# Side-chain swaps in a nanobody against ribosomal protein bS6

The target was bS6, a protein of the small ribosomal subunit, from Tremblaya princeps. The modelled site lay across several β-strands and a neighbouring arginine-rich loop.

Target sequence: MTYYDIAYIVDPRSQDPASLESDITRHVTACGGVVHGLENWGVTVLAYPVNGATRAVRCQAGIECHSRALSSIRRTLAHSALRHLVMKRRRNITDALLLALRAGAEGNSPRRRK

Starting nanobody: EVQLVESGGGVVQPGGSLRLSCVASRITVSDSNMAWYRQTPGNQRDWLATISRSGSLYYADSVKGRFTVSRDNAKNTVYLQMNSLRPEDTALYYCRDNYYDYWGQGTLVTVSS

Computed backbone of the complex, before any changes:
């Protein structure tokens, strides 16, 4: 099983964020996965309209599951959310790799700092 | 060098209680979904409980009502309070930072008469 961090935005006029959280939980647990976090970060104003929405609820899910369960979750979010992004975290990151990633992020350039 | 150090394990009789601690260095425990797992010889690590970044609590069915996960941000520490311990709770207990996939060394809990 692999850990995924999922960011998604919801139009609260057409979809209940709590219902989506329940759907995600059901898909994860049905396949023996684990929910590590479900966050509702509240309403945000969108930089441009998305499907006619100018505001959306910003949501995040931390889950551990097989790729099969992730496919079901992607389909649910494609149907019910305005947008979503799935990120897979690598296991066994070393301190050297973390340091290199911090150095690269400091200035949008491998030779600069933030 | 992220380090997670578990402590508080020991030998306890059935029905007893223990509190495990997980002290983190070089990360902030409130920035990650922090979790407890346990492992018996020859088996996979089993998930027990998670405290999310927002403080929401999640439990495996096998420990729900007996175990409580918590966090002290000032001490950068995650706890697992284990009550009503049973012989099948005998295992090596690990804390984990799910974001970076770091694990502690584990603390041993033995439940026997």
């Amino acid at each position: 099983m692999t850990y995924y961090d999922i960011a998604y935005i919801v139009d609260p006029r057409s979809q209940d964020p709590a219902s989506l959280e329940s759907d995600i939980t059901r898909h994860v647990t049905a396949c023996g996965g684990v929910v590590h976090g479900l966050e509702n970060w509240g309403v945000t104003v969108l930089a441009y309209p998305v499907n006619g929405a100018t505001r959306a609820v910003r949501c995040q899910a931390g889950i551990e599951c097989h790729s099969r369960a992730l496919s079901s979750i992607r389909r649910t979010l494609a149907h019910s959310a305005l947008r979503h992004l799935v990120m897979k975290r690598r296991r066994n990151i070393t301190d050297a790799l973390l340091l290199a990633l911090r150095a690269g992020a400091e200035g949008n350039s491998p030779r600069r700092r933030k | 060098e992220v380090q997670l150090v578990e402590s508080g394990g020991g030998v306890v009789q059935p029905g007893g209680s223990l509190r495990l601690s997980c002290v983190a260095s070089r990360i902030t425990v409130s920035d990650s979904n922090m979790a407890w797992y346990r492992q018996t010889p020859g088996n996979q690590r089993d998930w027990l409980a998670t405290i999310s970044r927002s403080g929401s609590l999640y439990y495996a069915d096998s420990v729900k009502g007996r175990f409580t996960v918590s966090r002290d941000n000032a001490k950068n520490t995650v706890y697992l309070q284990m009550n009503s311990l049973r012989p099948e709770d005998t295992a090596l207990y690990y804390c984990r930072d799910n974001y970076y996939d770091y694990w502690g060394q584990g603390t041993l809990v033995t439940v026997s008469s």

Nothing was measured: all structures and outcomes here were computed predictions. Residues are numbered sequentially along each chain, not by an antibody scheme.

In the starting model, the binder's CDR1 met target Tyr3 and His36, CDR2 gathered around target Glu39, and CDR3 reached target Arg89 and Arg91. From the binder's framework, Tyr37 hydrogen-bonded to target Glu64 and Trp47 rested on target Val34. Each variant was made from the best design so far, called the parent, and every swap was in the binder.

## Y58S and D101Q

In CDR2, Tyr58 lay across target Val35, His36 and Gly37 and hydrogen-bonded to the backbone of Leu38. In CDR3, Asp101 formed a salt bridge with target Arg91. With serine and glutamine in their places, predicted affinity was far lower than the parent's. No reliable binding mode emerged. Losing the broad ring, the charge or both could have been responsible.

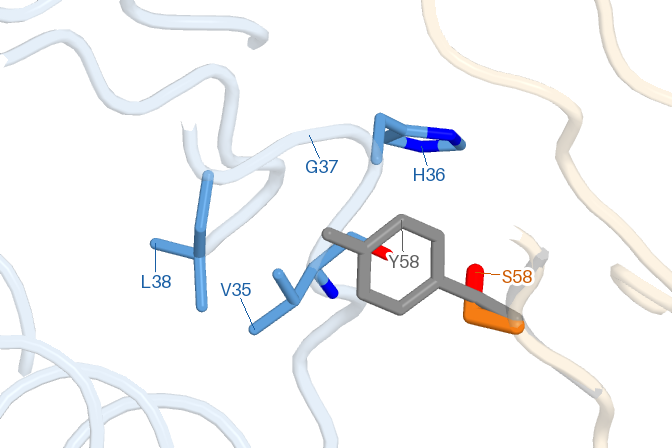
Y58S on the parent's pose, with the old side chain gray, the new one orange, and target Val35, His36, Gly37 and Leu38 blue. These views use one predicted model apiece and draw its polar contacts as dashes; the discussion ignores those that don't recur across predictions.

## N33Y and S52D

Asn33 in CDR1 hydrogen-bonded to target Tyr3 and leaned on His36, while Ser52 in CDR2 hydrogen-bonded to target Glu39. Introduced into the binder, N33Y and S52D severely compromised modelled affinity. The complex was too uncertain to inspect. Tyrosine may have crowded the site, and aspartate may have repelled the target's glutamate.

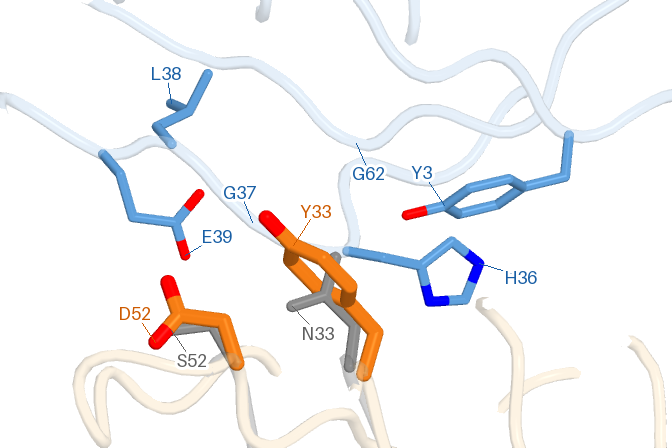
N33Y and S52D on the parent's pose, near target Tyr3, His36 and Glu39.

## R53N

Arg53 in CDR2 formed salt bridges with target Asp5 and Glu39. The prediction for R53N was a large setback, with no dependable placement of the binder. Short, neutral asparagine probably lacked both the reach and the charge to engage these acids.

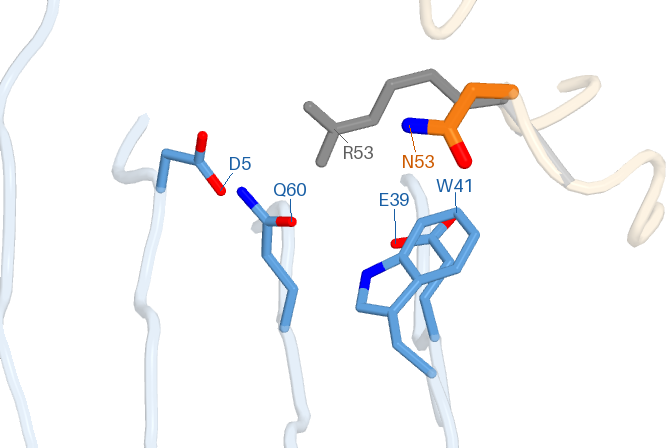
R53N on the parent's pose, near target Asp5, Glu39, Trp41 and Gln60.

## N33I

This swap put isoleucine where binder Asn33 met target Tyr3 and His36. The variant's computed affinity fell far below the parent's, and its position on the target was unresolved. Isoleucine's branched hydrocarbon cannot hydrogen-bond, so it may have left the tyrosine hydroxyl without a partner.

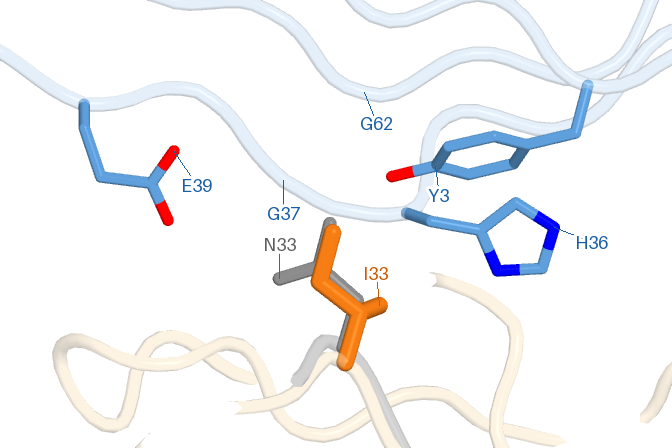
N33I on the parent's pose, beside target Tyr3 and His36.

## N33Q and Y99W

Binder Asn33 bonded to target Tyr3, and Tyr99 in CDR3 lay against target Arg89 and hydrogen-bonded to it. Together, the swaps to glutamine and tryptophan sharply reduced predicted affinity. No trustworthy contacts could be read. The longer amide may have overshot its partner, or the larger ring may have fitted poorly.

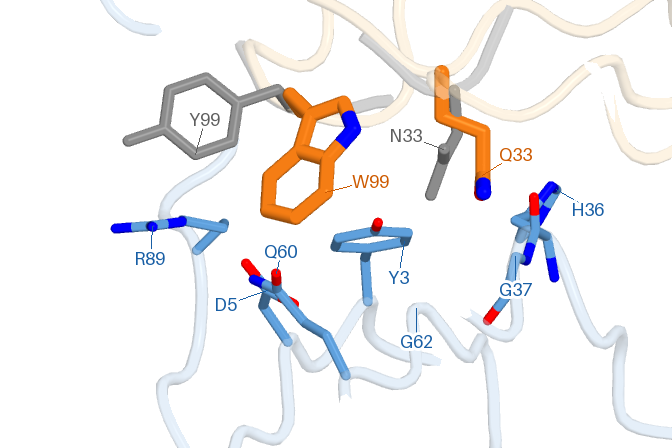
Y99W and N33Q on the parent's pose, near target Tyr3, His36 and Arg89.

## N33A and S56T

Alanine replaced binder Asn33, next to target Tyr3 and His36, and threonine replaced CDR2's Ser56, which had no lasting contact with the target. In sum, the pair was a predicted setback.

Binder Ala33 still touched target His36 but lost the bond to Tyr3, and binder Thr56 remained unengaged. Binder Ser54 gained a hydrogen bond to target Glu39, while Arg53 and Asp101 of the binder lost their salt bridges to target Asp5 and Arg91, respectively. Those losses plausibly outweighed the gain.

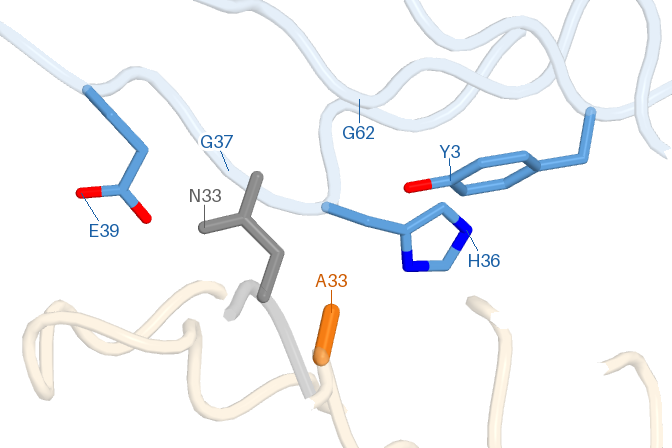
N33A beside target Tyr3, His36 and Gly37.

## S52H and N98L

Binder Ser52 bonded to target Glu39. Asn98 in CDR3 nestled against target Tyr3 and His36, hydrogen-bonding to the latter. With histidine and leucine there, expected affinity was far lower than the parent's, and the binder found no convincing orientation. Either a ring in place of a small hydroxyl or a hydrocarbon in place of an amide could have disrupted these polar contacts.

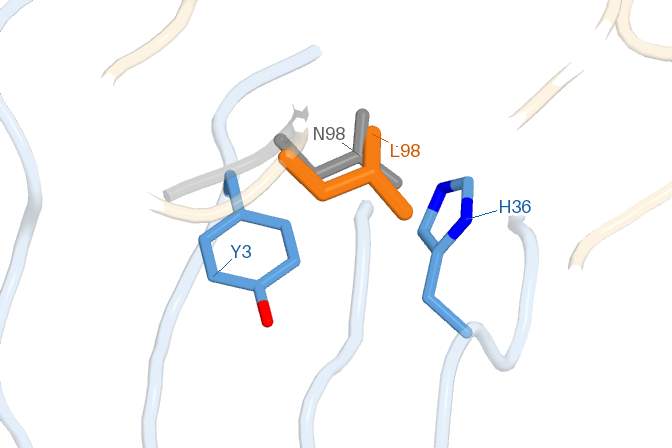
N98L on the parent's pose, beside target Tyr3 and His36.

## D101R

Binder Asp101 lay against target Arg91, pairing opposite charges. Introduced here, arginine greatly compromised predicted affinity and left the binding geometry uncertain. A positive side chain was probably repelled by the target's run of Arg89, Arg90 and Arg91.

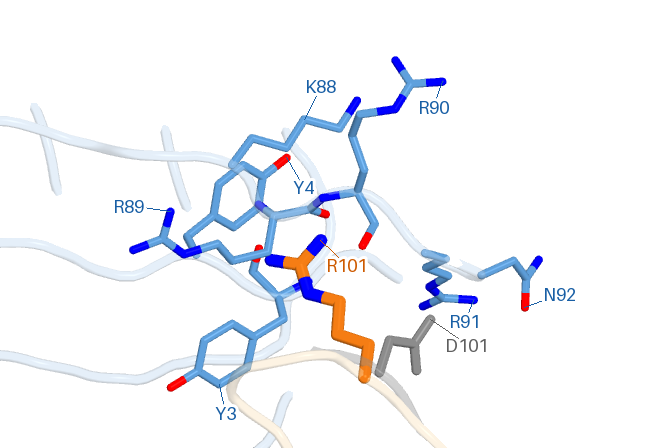
D101R on the parent's pose, near target Arg89, Arg90 and Arg91.

## D101L

Leucine offered a nonpolar alternative to binder Asp101, the partner of target Arg91. The computed result was a major setback, without a well-defined complex. Since leucine carries no charge, repulsion alone seemed insufficient to explain this position's sensitivity.

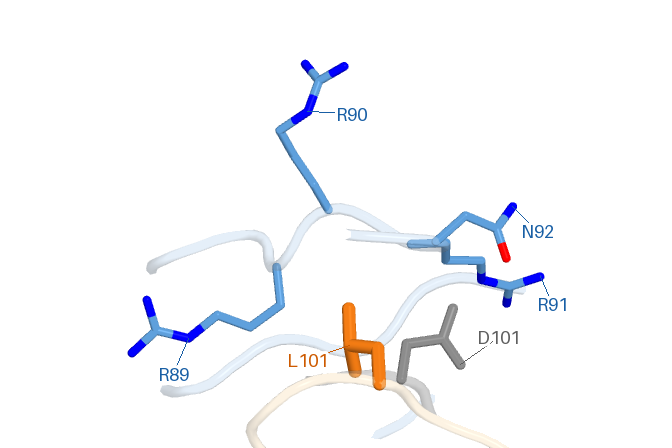
D101L on the parent's pose, near target Arg89 through Asn92.

## N33A

Here alanine alone replaced binder Asn33, removing the amide that bonded to target Tyr3. Modelled affinity was far lower than the parent's, and no reliable arrangement was found. Alanine is too small to crowd the site, which pointed to the missing hydrogen bond. The drop had been milder with S56T present, a difference the contacts did not explain.

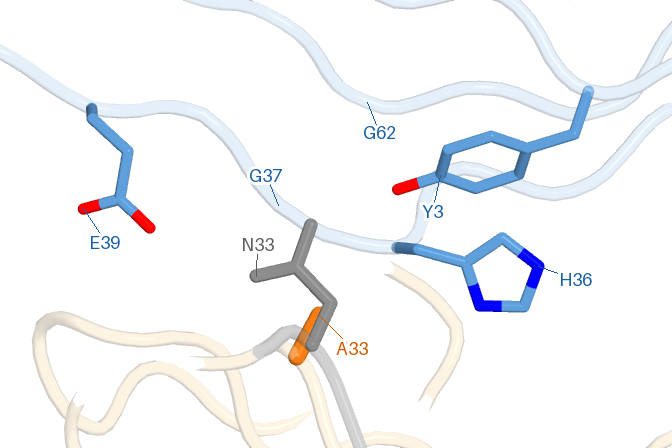
N33A with target Tyr3, His36 and Glu39.

## D101N

Asparagine kept the shape of binder Asp101 while removing the charge that faced target Arg91. Placed in the binder, it badly weakened predicted affinity, and the interface could not be established. So close a substitution suggested that this parent relied on the negative charge itself.

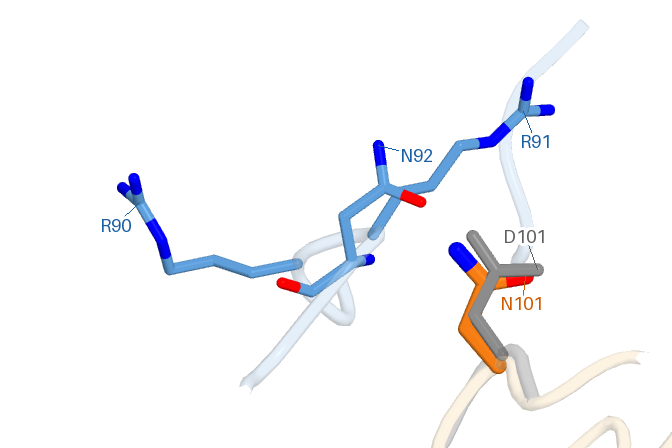
D101N on the parent's pose, near target Arg90, Arg91 and Asn92.

## S52L

Binder Ser52 offered its hydroxyl to target Glu39. S52L amounted to a large predicted setback, with no settled binding mode. Leucine probably both removed the hydrogen bond and pushed nonpolar bulk against a charged group.

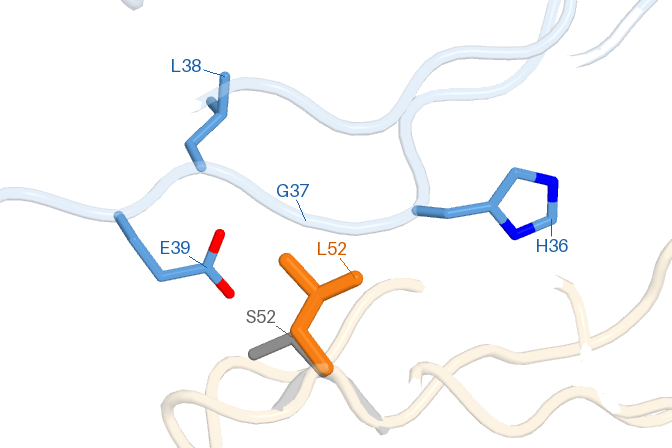
S52L on the parent's pose, beside target His36 through Glu39.

## Y99N and Y100M

In CDR3, Tyr99 engaged target Arg89 and Tyr100 rested on target Leu98. With asparagine and methionine in their places, predicted affinity was higher than the parent's. This variant replaced the starting design as parent.

The binder shifted on the target. Its Asn99 hydrogen-bonded to target Tyr3 and Asp5, sat against that tyrosine, and made backbone-to-backbone hydrogen bonds with target Arg89 and Arg90. Its Met100 lay along target Arg90, and its Ser54 gained a hydrogen bond to target Glu39. Binder Asp101 lost contact with target Arg91, so that salt bridge appeared dispensable in the new arrangement.

Slimmer side chains may have let CDR3 approach closely enough to pair backbones, although neither swap could be credited separately.

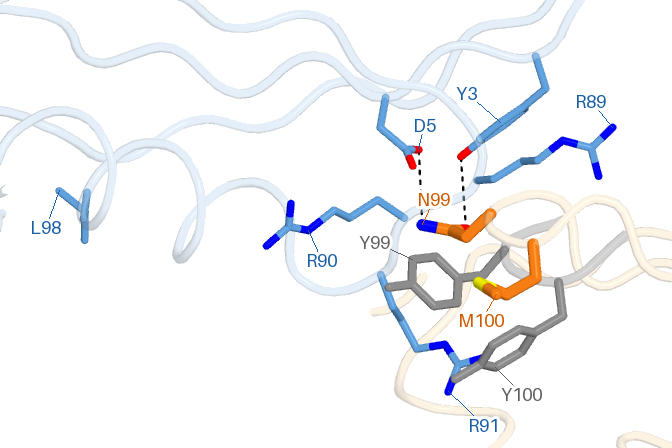
Y99N and Y100M among target Tyr3, Asp5, Arg89, Arg90 and Leu98.

## I27V and S52N

In the new parent, Ile27 in CDR1 touched target Arg91, and binder Ser52 still bonded to target Glu39. Introduced together, valine and asparagine severely compromised computed affinity. The binder could not be placed with confidence. Asparagine, though polar, may have been too large for the serine's niche, but the pair did not isolate either effect.

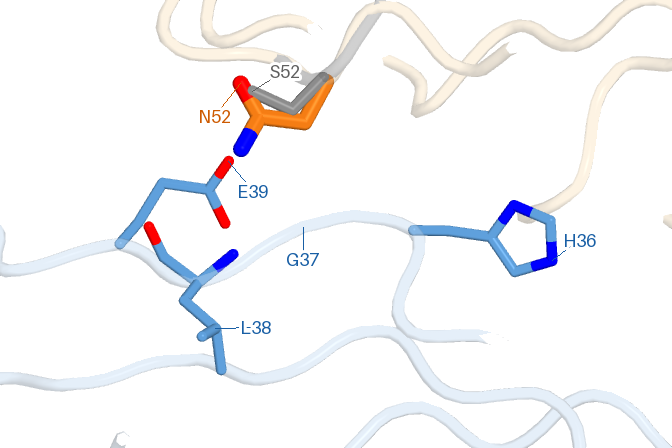
S52N on the parent's pose, beside target His36 through Glu39.

## N33M

Binder Asn33 had kept its contacts with target Tyr3 and His36 through the shift. The prediction for methionine here was a large setback, with no clear interface. Flexibility apparently could not make up for losing a short, well-placed amide.

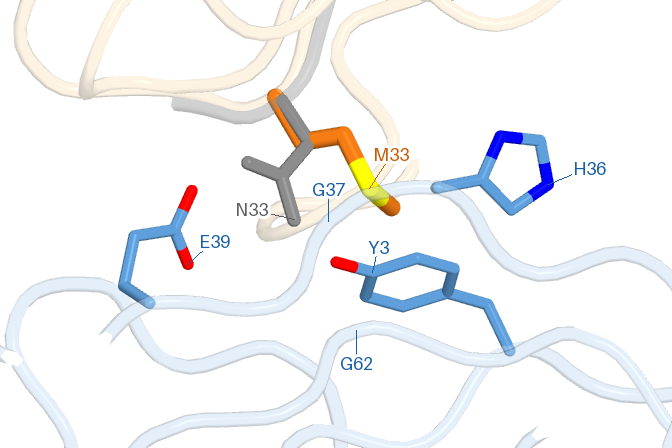
N33M on the parent's pose, beside target Tyr3 and His36.

## S52I and R53N

Binder Ser52 bonded to target Glu39, and its neighbour Arg53 now rested against target Gln60. The double variant's expected affinity was far below the parent's, and its contacts remained undetermined. Either swap might have sufficed: R53N had fared badly in the earlier parent, as had every variant that enlarged position 52.

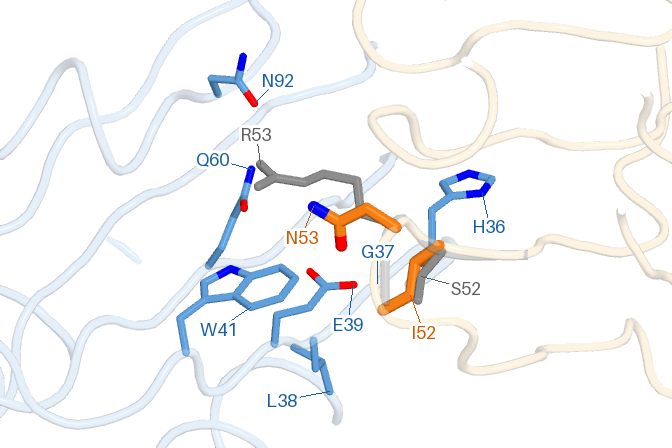
R53N and S52I on the parent's pose, near target Glu39, Gln60 and Asn92.

## I27V

Binder Ile27 lay against target Arg91, and valine shortened it by one carbon. Introduced alone, I27V improved predicted affinity, and the variant became the parent.

Val27 only grazed the target arginine, so its contacts did not explain the gain. The result did implicate S52N in the earlier decline of the I27V and S52N pair, showing how one swap can mask the benefit of another.

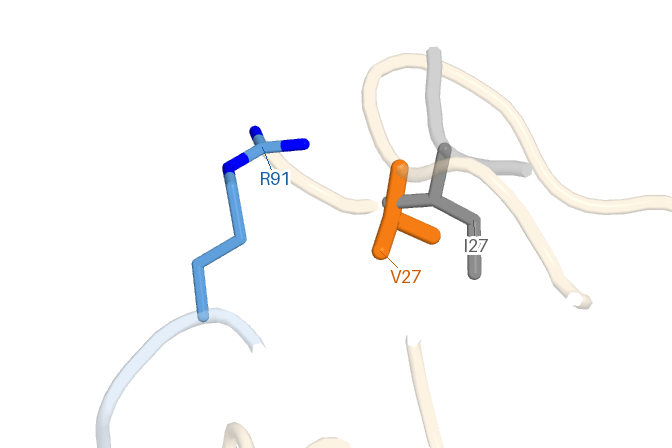
I27V beside target Arg91.

## V27P and S32P

In CDR1, Val27 and Ser32 made only glancing contact with target Arg91 and Asn92, respectively. Proline at both positions was a major modelled setback, leaving no credible complex. Proline restricts the backbone and removes its amide hydrogen, so the swaps may have distorted the loop that carried binder Asn33.

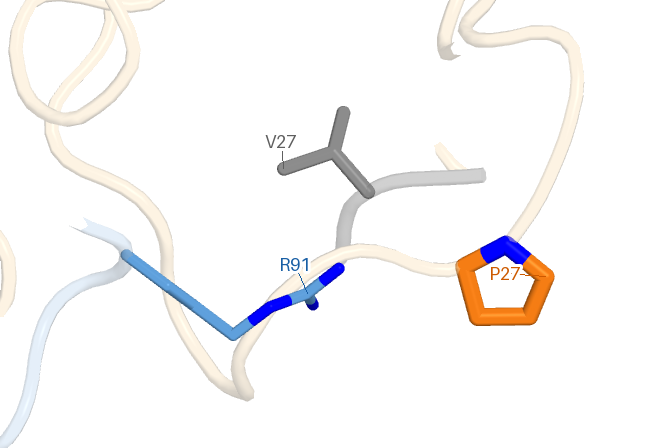
V27P on the parent's pose, beside target Arg91.

## R26I and N99F

Arg26 in CDR1 hydrogen-bonded through its backbone to target Arg91, while binder Asn99 linked target Tyr3, Asp5, Arg89 and Arg90. With isoleucine and phenylalanine substituted, predicted affinity was far lower than the parent's, and the binding mode was unresolved. A phenyl ring could not reproduce the amide's hydrogen bonds, making N99F a plausible cause, though R26I may have contributed.

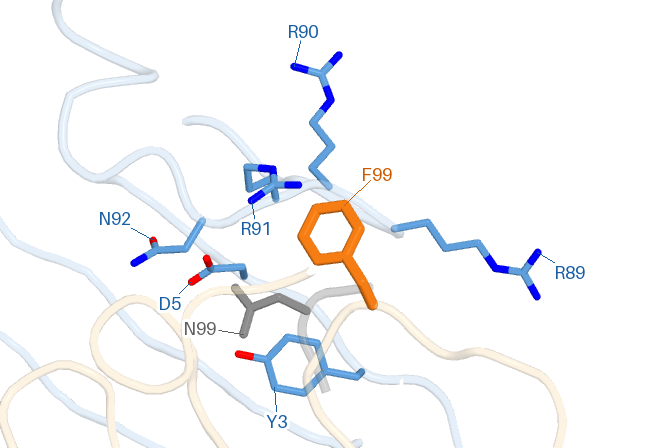
N99F on the parent's pose, near target Tyr3, Asp5, Arg89 and Arg90.

## The design with I27V, Y99N and Y100M

The best design overall carried these three swaps. Its predicted binding was far better than that of the starting nanobody, and its interface was modelled with moderate confidence.

Final sequence: EVQLVESGGGVVQPGGSLRLSCVASRVTVSDSNMAWYRQTPGNQRDWLATISRSGSLYYADSVKGRFTVSRDNAKNTVYLQMNSLRPEDTALYYCRDNNMDYWGQGTLVTVSS

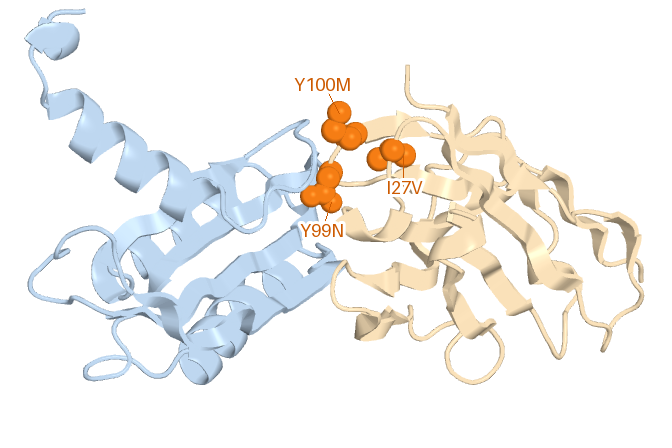
The whole final complex, with the target pale blue, the binder pale orange, and side chains that differ from the start as orange spheres.

## What this target wanted from a binder

The predictions favored short polar side chains at the centre of the interface. Binder Asn33 and Asn98 met target Tyr3 and His36, while binder Ser52 and Ser54 bonded to target Glu39. In CDR3, Asn99 with Met100 was preferred to two tyrosines, in an arrangement that paired the binder's backbone with the target's loop. Valine was preferred to isoleucine at binder position 27, for no evident reason.

Complementary charges surrounded this centre in the final model: binder Arg53 with target Asp5 and Glu39, binder Arg96 with target Glu64, and binder Asp101 now with target Arg89. The binder's aromatic Trp47 and Tyr58 covered the target strand around His36, and its Tyr37 bonded to target Glu64. Of these residues, Tyr37, Trp47, Ser54 and Arg96 were never varied, and Tyr58 and Asn98 changed only alongside other swaps, so their importance was less certain.

The predictions argued against replacing the binder's Asn33, enlarging its Ser52, or removing the charge at its positions 53 and 101. On the weaker evidence of paired swaps, they also disfavored prolines in CDR1 and a bulky ring at position 99.